# Nanobody design against an XRE family transcriptional regulator

Target sequence: MKLTALAERTGNWWAIEVPEVPGLFTQVKRLGQVDAMVRDAAAALIGEPEDSFDVDIQPQIPETVAELIDHAKQLTEEAGKVQRNASMETKKAATLLQQEGMTVRDIGVVMGVSYQRISQILAD

Starting nanobody, numbered sequentially along the chain: QVQLVESGGGLVQAGGSLRLSCAASGFDFEDHAMAWYRQAPGKEREWVAAIMGFGGITKYADSVKGRFTISRDNAKNTVYLQMNSLKPEDTAVYYCYVFPKGGYWGQGTQVTVSA

Modelled complex:
Amino acid sequence: MKLTALAERTGNWWAIEVPEVPGLFTQVKRLGQVDAMVRDAAAALIGEPEDSFDVDIQPQIPETVAELIDHAKQLTEEAGKVQRNASMETKKAATLLQQEGMTVRDIGVVMGVSYQRISQILAD
Amino acid sequence: QVQLVESGGGLVQAGGSLRLSCAASGFDFEDHAMAWYRQAPGKEREWVAAIMGFGGITKYADSVKGRFTISRDNAKNTVYLQMNSLKPEDTAVYYCYVFPKGGYWGQGTQVTVSA
């Protein structure tokens, strides 16, 4: 069962609300406590095992900060795509050179990569 | 040892008022949100109201908004539920609840509202 833990900072506390479970309103000092607290309370209130829940913690933060976080995530995702493409091209190149009869040591010299790394790439 | 002791229940006519109390001990009262739940015969336990340990933050079920007021006195480690304009459908055992471990309930106090 998916639960949404809405966490709002007030003073030195986080106020927690879980809309899917009527009446689940609680508080914690640190966000790291939210997952266990919500599972324990939901299990007691609903009668389901604690491990049957998926808790999605949603800290409520200023919109400008949320936008910066989202933009940083988008840039990280794009960098991941570029890295995966580079890895694919590297594997293709190493594979073609191996098919021509080159040793992993010579492939490493040609590609500017350690021969141990070439061996790992070709074993994938 | 966590202990929650409810009191203040009774028999009252529709339109009347009652004030429930919940004396709490065995934990740092201000560090915990407190709640009232109720259970009518043959029904599931339902949430009534909640109050955070800080900031005066209160929440109410739609069925009791405007009629019930939850409050707390941190110096006395006590949570209150002021129930006004009572209806027969408010008839239930009322339980005090603390969230730190989800399993700590009071023994309950019976509220009976006659037509």
């Amino acid at each position: 069962m998916k639960l949404t833990a809405l966490a709002e900072r007030t003073g030195n506390w986080w106020a927690i609300e879980v809309p899917e479970v009527p009446g689940l309103f609680t508080q914690v000092k640190r966000l790291g406590q939210v997952d266990a607290m919500v599972r324990d309370a939901a299990a007691a209130l609903i009668g389901e095992p604690e491990d049957s829940f998926d808790v999605d913690i949603q800290p409520q933060i200023p919109e400008t900060v949320a936008e910066l976080i989202d933009h940083a995530k988008q840039l990280t995702e794009e960098a991941g795509k570029v890295q995966r493409n580079a890895s694919m091209e590297t594997k293709k190149a190493a594979t073609l050179l191996q098919q021509e009869g080159m040793t992993v040591r010579d492939i490493g010299v040609v590609m500017g990569v350690s021969y141990q790394r070439i061996s790992q790439i070709l074993a994938d | 040892q966590v202990q929650l002791v409810e009191s203040g229940g009774g028999l009252v006519q529709a339109g009347g008022s009652l004030r429930l109390s919940c004396a709490a001990s065995g934990f740092d009262f201000e560090d915990h949100a407190m709640a009232w739940y109720r259970q009518a015969p043959g029904k599931e336990r339902e949430w009534v109201a909640a109050i955070m340990g800080f900031g005066g933050i209160t929440k109410y079920a739609d069925s009791v908004k405007g009629r019930f007021t939850i409050s707390r006195d941190n110096a006395k480690n006590t949570v209150y539920l002021q129930m006004n304009s009572l209806k027969p459908e408010d008839t239930a055992v009322y339980y005090c609840y603390v969230f730190p471990k989800g399993g700590y309930w009071g023994q309950g106090t019976q509220v009976t509202v006659s037509a």

Nothing was measured in the lab, so every structure and outcome here is a computational prediction.

## The three CDR loops

The first candidate made three mutations in the starting nanobody: Glu30Ser in CDR1, Phe54Ser in CDR2 and Phe99Tyr in CDR3. Glu30 had a backbone hydrogen bond to the target's Gln27, Phe54 lay across Thr10, Trp13, Ala15 and Gln27 on the target's strands, and Phe99 touched its Leu24, Ala41 and Leu45. The candidate ranked about level, so the starting design remained the baseline. Both serines only grazed the target, while Tyr99 sat against the target's Gly23, Leu24 and Phe25 and hydrogen-bonded to the Gly23 backbone. Gains and losses may have cancelled, or none may have mattered much.

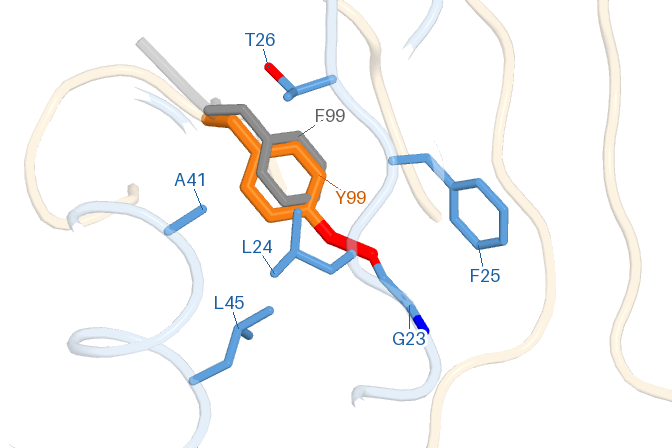
Phe99Tyr near the target's Gly23, Leu24, Phe25, Ala41 and Leu45, with the old side chain gray, the new one orange and target residues blue. Dashes in these pictures mark polar contacts in a single prediction; the text counts only contacts that most of the models share.

Gly102Asn added a side chain to a CDR3 residue whose backbone hydrogen-bonded to Asp40 on the target's helix. The prediction was essentially unchanged. Asn102 made the same backbone bond and nothing more, so its amide apparently had little to offer.

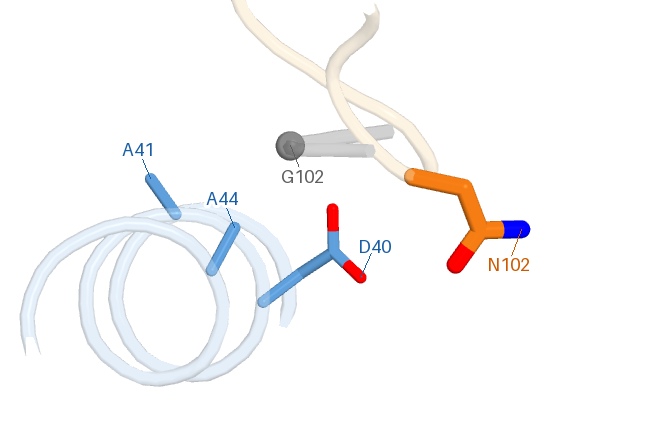
Gly102Asn beside the target's Asp40, Ala41 and Ala44.

Phe54Gln replaced the CDR2 ring that covered the target's Thr10, Trp13, Ala15 and Gln27. This candidate also ranked alongside the baseline. Gln54 touched and hydrogen-bonded to Trp13, the binder's Met52 reached Gln27, and its Glu30 lost the bond to Gln27. The ring seemed dispensable despite its broad footprint.

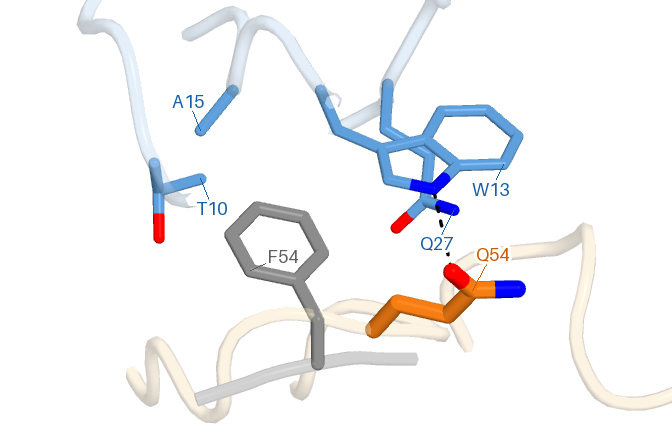
Phe54Gln with the target's Thr10, Trp13, Ala15 and Gln27.

Tyr97Phe removed the hydroxyl from a CDR3 ring that rested on Leu45 of the target's helix. The candidate was expected to be a stronger binder and became the baseline. Phe97 rested on the same leucine, so no new contact explained the gain. A hydroxyl is costly to bury without a partner, and a purely nonpolar ring probably suited this hydrophobic patch better.

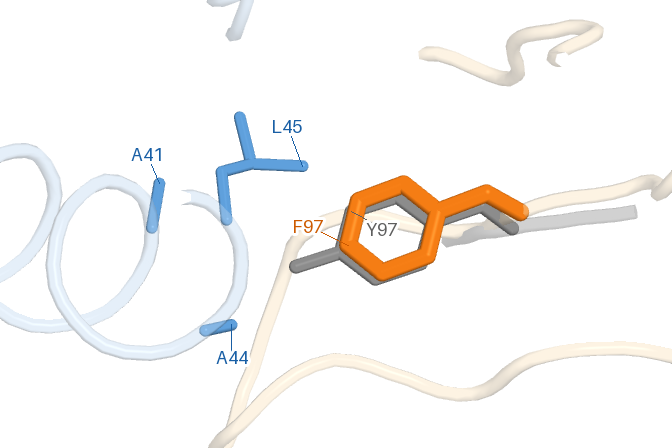
Tyr97Phe next to the target's Ala41, Ala44 and Leu45.

## CDR1 and CDR2 along the target's strands

Asp31Phe altered a CDR1 residue that leaned on the target's Trp13 and made a backbone hydrogen bond to its Gln27. The candidate came out behind in the prediction. Phe31 still touched Trp13, but the Gln27 bond was gone; in CDR2, Phe54 gained a backbone bond to Gln27 and Met52 left the target's Ala15. The site may prefer a small acidic residue to a bulky hydrophobic one, perhaps because the target's Lys29 lies nearby.

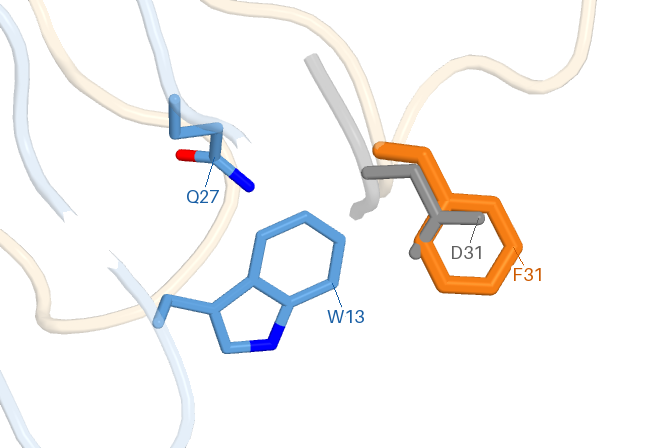
Asp31Phe with the target's Trp13 and Gln27.

Next door, Glu30Asn shortened and neutralized a side chain that only brushed the target's Gln27 in this baseline. The ranking hardly moved. Asn30 was just as marginal a contact, suggesting that the charge here contributed little.

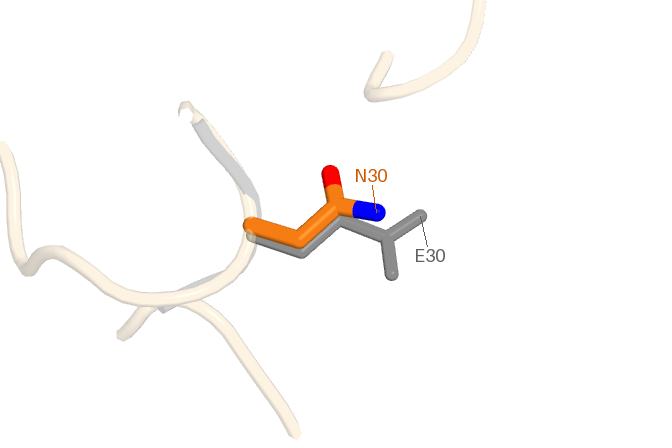
Glu30Asn, with no target residue close enough to be drawn.

Gly55Ser changed a CDR2 glycine that had no consistent contact with the target. It ranked worse. Ser55 reached the target's Thr10, but the neighboring Phe54 came away from both Thr10 and Gln27. Glycine permits backbone angles that other residues resist, and the loop may have needed that freedom.

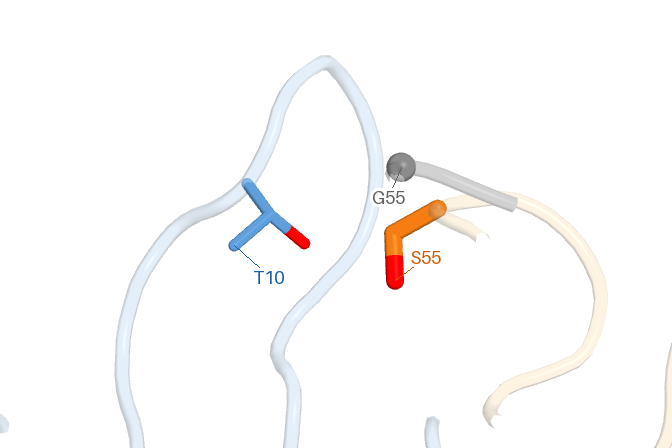
Gly55Ser beside the target's Thr10.

## CDR3 at the helix, with neighboring loops

Pro100Gly took the rigid ring out of a CDR3 position that barely reached the target's Asp40. This candidate came out ahead in the prediction and became the baseline, carrying Phe97 with it. Gly100 formed a backbone hydrogen bond to Asp40, the binder's Phe97 extended to Ala44, and its Phe99 gained Thr26, although a salt bridge from its Lys59 to the target's Glu17 disappeared. Proline has no backbone NH to donate. Glycine supplies one, and its flexibility probably helped the loop settle against the helix.

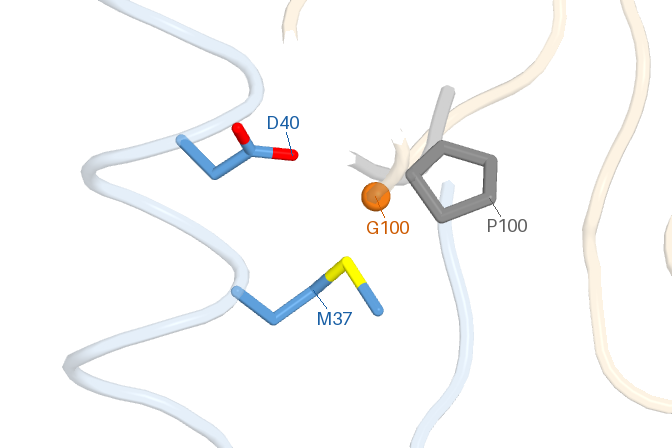
Pro100Gly near the target's Met37 and Asp40.

Asp31Ile, Ile57Val and Phe99Tyr were then combined. Asp31 had engaged the target's Trp13 and Gln27, Ile57 in CDR2 had skimmed its Thr10, and Phe99 had covered its Leu24, Phe25 and Thr26. The result was expected to be a much weaker binder. Ile31 kept the backbone bond but left Trp13, Val57 made no steady contact, and Tyr99 again bonded to the target's Gly23 backbone. The binder's Met52 lost Thr26 and its Phe54 lost Thr10, while the Lys59 salt bridge returned. Replacing Asp31 was a plausible contributor, though the three effects could not be separated.

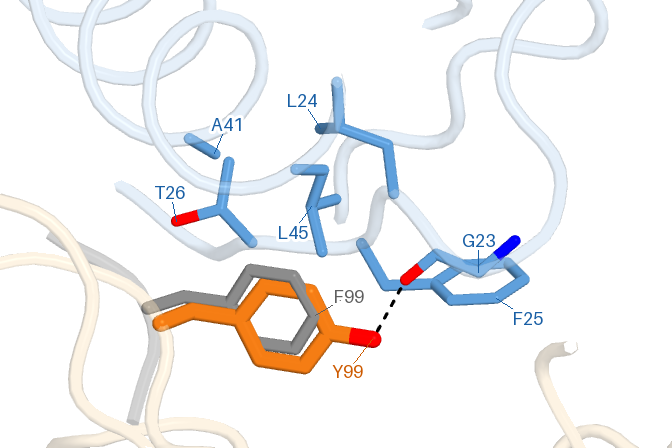
Phe99Tyr among the target's Gly23, Leu24, Phe25 and Thr26.

Another candidate joined Asp31Phe to Gly100Lys and Gly103Met in CDR3. Asp31 had contacted the target's Trp13 and Gln27, Gly100 had bonded to its Asp40, and Gly103 had just reached its Ala44. It ranked far worse. Phe31 kept both contacts this time, and Met103 spread over the target's Asp40, Ala41 and Ala44. However, Lys100 formed no salt bridge with Asp40, the backbone bonds to it from binder positions 100 and 101 vanished, and Phe97 left Ala44. Larger side chains may have displaced CDR3, adding to the penalty already seen for Phe31 alone.

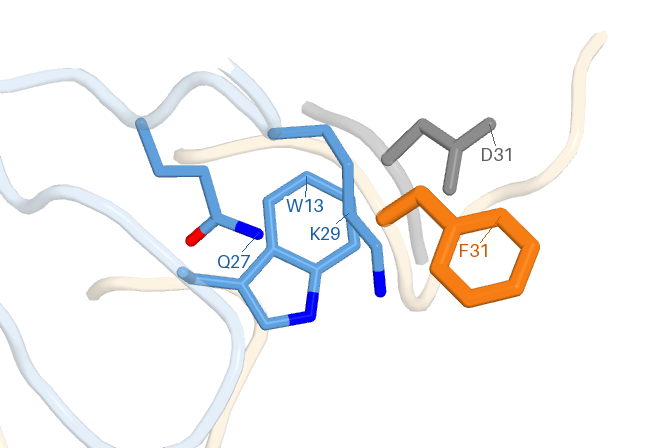
Asp31Phe with the target's Trp13, Gln27 and Lys29.

In CDR2, Ile57Arg put a long, charged side chain where isoleucine had lightly touched the target's Thr10. The candidate tied with the baseline, which stayed in place. Arg57 formed a salt bridge with the target's Glu8 and a hydrogen bond to Thr10, and the binder's Lys59 paired with Glu17. Such polar contacts may only just repay the cost of shedding water and fixing flexible side chains.

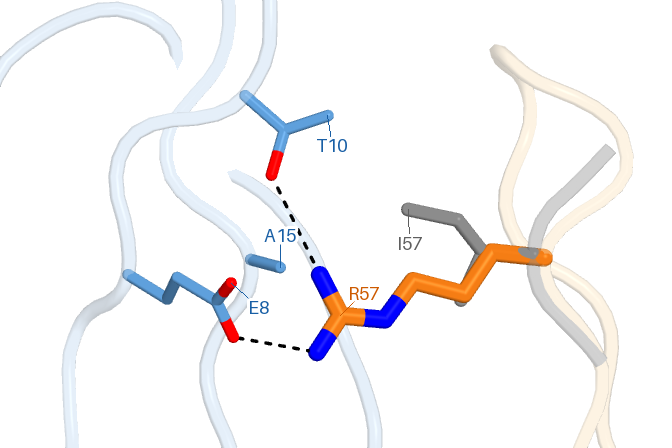
Ile57Arg near the target's Glu8, Thr10 and Ala15.

Phe97Tyr and Gly100Pro restored two starting residues in CDR3, accompanied by Lys101Thr. Phe97 had rested on the target's Ala44 and Leu45, and the backbones of Gly100 and Lys101 had both bonded to its Asp40. The candidate fell far behind in the prediction. Tyr97 kept only Leu45, Pro100 lay against the target's Met37, and Thr101 scarcely met Asp40, while the binder's framework Tyr37 gained a bond to the Gly23 backbone. Undoing two earlier gains probably accounted for much of the drop, leaving the effect of Thr101 unknown.

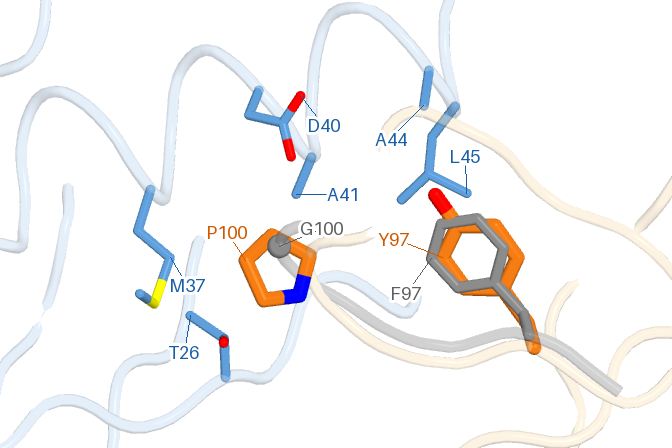
Phe97Tyr and Gly100Pro with the target's Met37, Asp40, Ala44 and Leu45.

## The strand face and the helix edge

Phe54Tyr added a hydroxyl to the CDR2 ring lying over the target's Thr10, Trp13, Ala15 and Gln27. It was expected to be a weaker binder. Tyr54 packed only against Trp13, with a backbone bond to Gln27. Since serine and glutamine had been tolerated, lost packing was an unlikely explanation by itself. The longer rigid side chain may simply have fitted poorly.

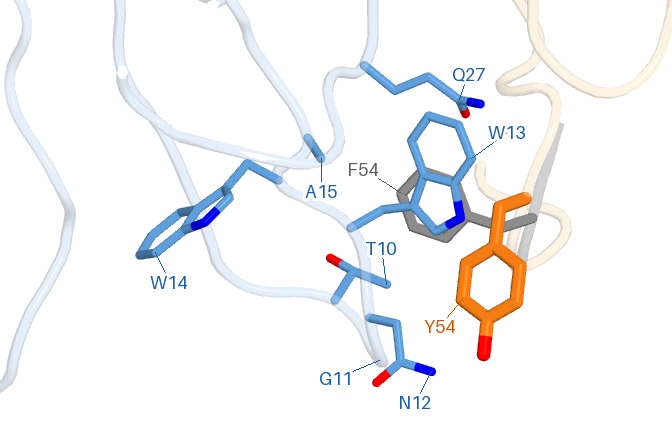
Phe54Tyr with the target's Thr10, Trp13, Ala15 and Gln27.

Asp31Tyr, Gly102Leu and Gly103Met enlarged three residues together. Asp31 had met the target's Trp13 and Gln27, Gly102 had bonded to its Asp40, and Gly103 had grazed its Ala44. This candidate ranked far below the baseline. Tyr31 preserved the old contacts and Met103 again lay along the helix, but Leu102 made no lasting contact. Lys101 also lost its bond to Asp40, and Phe54 left Thr10 and Gln27. Crowding in either loop could have been responsible.

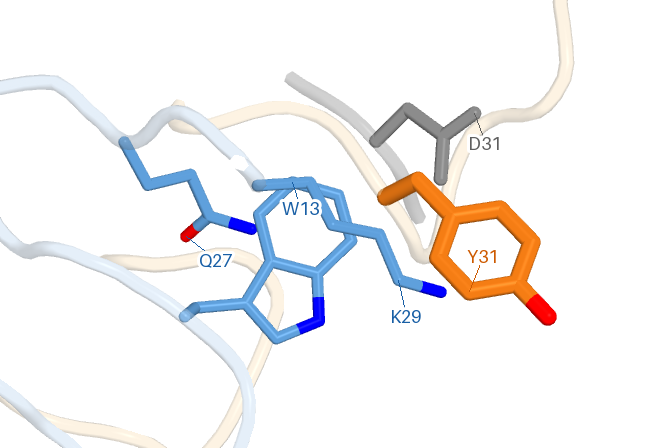
Asp31Tyr beside the target's Trp13, Gln27 and Lys29.

Thr58Lys introduced a positive charge at a CDR2 position with no stable target contact. The prediction stayed much the same. Lys58 found no partner either, and presumably remained in solvent.

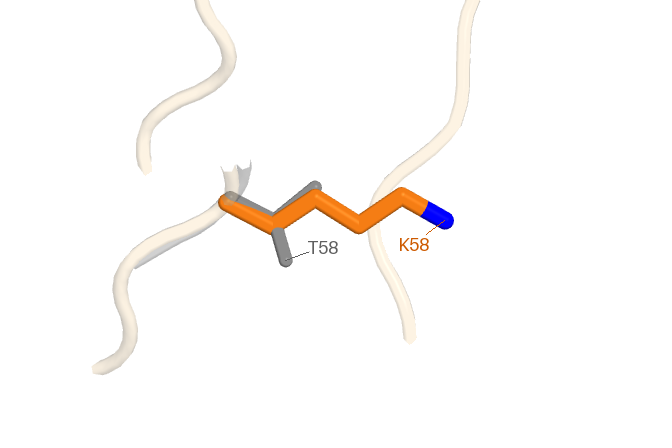
Thr58Lys, with no target residue near enough to be shown.

Gly53Gln gave a side chain to the CDR2 residue whose backbone bonded to the target's Gln27. The candidate ranked worse. Gln53 kept that bond and added both packing and another hydrogen bond with Gln27, but the binder's Asp31 lost Trp13. Farther away, its Tyr37 bonded to the target's Pro22 backbone and its Phe99 reached Ala41. The extra contacts apparently did not make up for crowding CDR1 or straining a backbone suited to glycine.

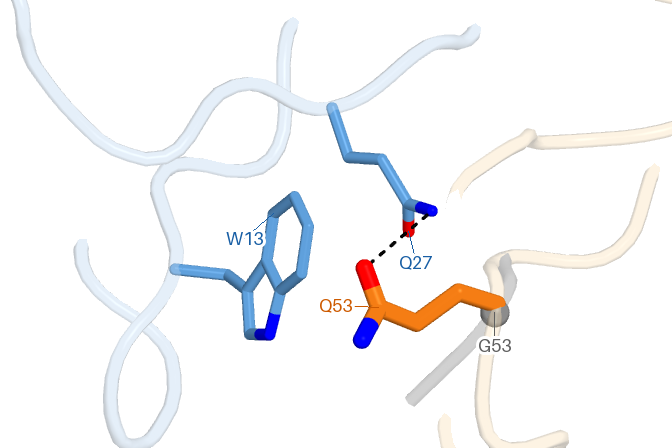
Gly53Gln with the target's Trp13 and Gln27.

Lys59Tyr in CDR2 came with Gly100Ile and Gly103Phe in CDR3. Lys59 had lain against the target's Phe25, Gly100 had bonded to its Asp40, and Gly103 had skimmed its Ala44. The combination came out behind in the prediction. Tyr59 stayed on Phe25 and Phe103 packed against Ala44, but neither Ile100 nor Lys101 bonded to Asp40. This again suggested that bulk suited this stretch of CDR3 poorly, although no mutation was isolated.

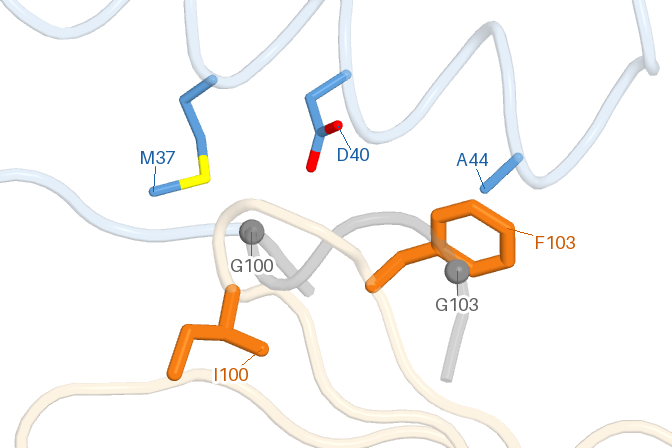
Gly103Phe and Gly100Ile near the target's Met37, Asp40 and Ala44.

Met52Leu, Phe54Ser and Gly56Ser all fell within CDR2. Met52 had touched the target's Ala15, Phe25 and Thr26, Phe54 had covered its Thr10, Trp13, Ala15 and Gln27, and Gly56 had made no regular contact. The candidate was expected to be a stronger binder and became the baseline. Leu52 kept Ala15 and Thr26, and neither serine held a steady contact. In CDR3, Phe99 gained the target's Ala41 while Lys101 lost its bond to Asp40. These contacts did not explain the gain. A less flexible leucine or a more relaxed loop might have helped, but the credit belonged to the set.

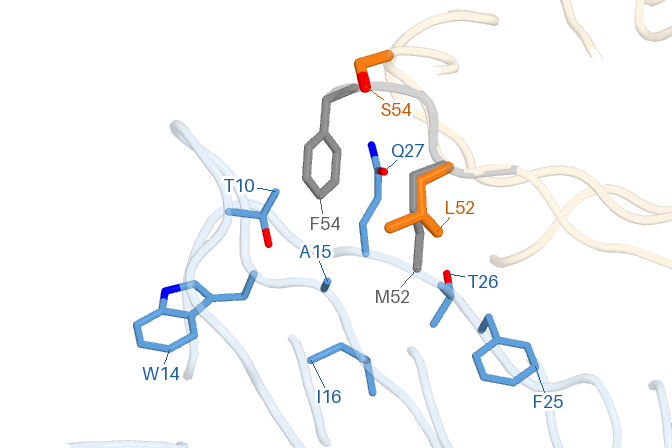
Met52Leu and Phe54Ser with the target's Thr10, Ala15, Phe25, Thr26 and Gln27.

Glu30Asp shortened the acidic CDR1 residue that still only brushed the target's Gln27. It ranked about even and was not kept. Asp30 remained peripheral, consistent with the indifference to other residues here.

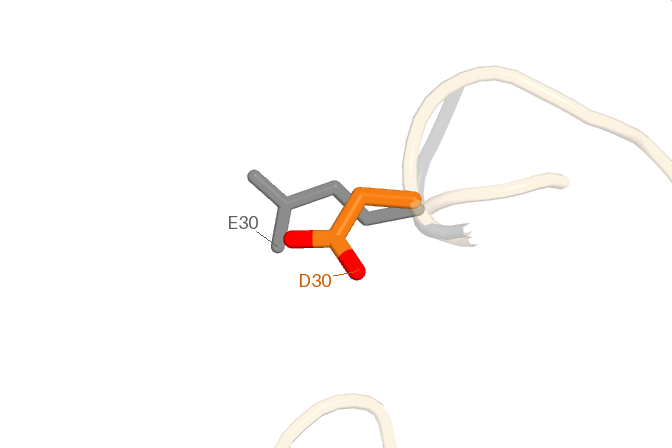
Glu30Asp, with no target residue within drawing range.

## The interface as a whole

The best design carried Met52Leu, Phe54Ser, Gly56Ser, Tyr97Phe and Pro100Gly. It ranked far better than the starting nanobody, and its interface was predicted with confidence.

Its sequence: QVQLVESGGGLVQAGGSLRLSCAASGFDFEDHAMAWYRQAPGKEREWVAAILGSGSITKYADSVKGRFTISRDNAKNTVYLQMNSLKPEDTAVYYCFVFGKGGYWGQGTQVTVSA

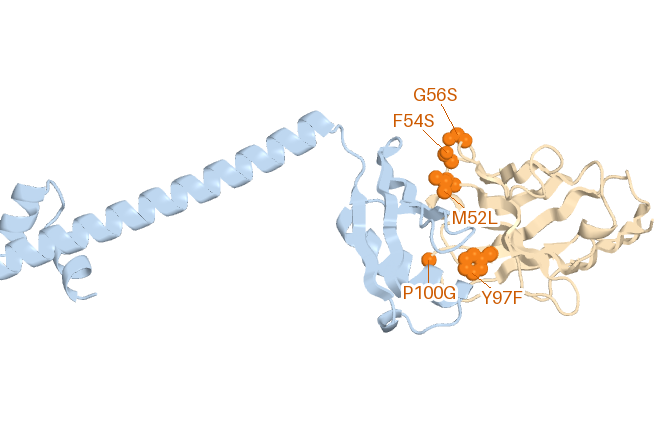
The whole final complex, with the target pale blue, the binder pale orange and side chains that differ from the start as orange spheres.

At the target's helix, the predictions favored nonpolar packing beside a compact, flexible CDR3. The binder's Phe97 covered Ala44 and Leu45, with framework Tyr37 and Trp105 also on Leu45, and Phe99 bridged Ala41 to Leu24, Phe25 and Thr26. Phenylalanine was preferred to tyrosine at 97 and glycine to proline at 100. The target's Asp40 was met by the binder's backbone, through Gly102 in the final model.

Along the target's loop and strands, the binder's Trp47 covered Pro22, Gly23 and Phe25, with Ala50 and Lys59 also on Phe25. Its Leu52 lay on Ala15 and Thr26, Ala33 on Thr26 and Ile57 on Thr10; apart from residues 52, 57 and 59, this packing was never varied. The predictions favored keeping Asp31 against the target's Trp13 and Gly53 beside its Gln27, both with backbone bonds to Gln27, along with Gly55 in the loop. Binder positions 30, 57 and 58 tolerated the polar substitutions tried, and 54 needed no aromatic ring.

The predictions disfavored large hydrophobic residues at binder position 31, tyrosine at 54, and the side chains tried at 53 and 55. Bulk at 100 and 103 also fared poorly, though it was tested only in combinations. Added contacts and salt bridges were an unreliable guide, and the candidates that advanced mostly trimmed side chains, probably letting the loops fit the target more easily.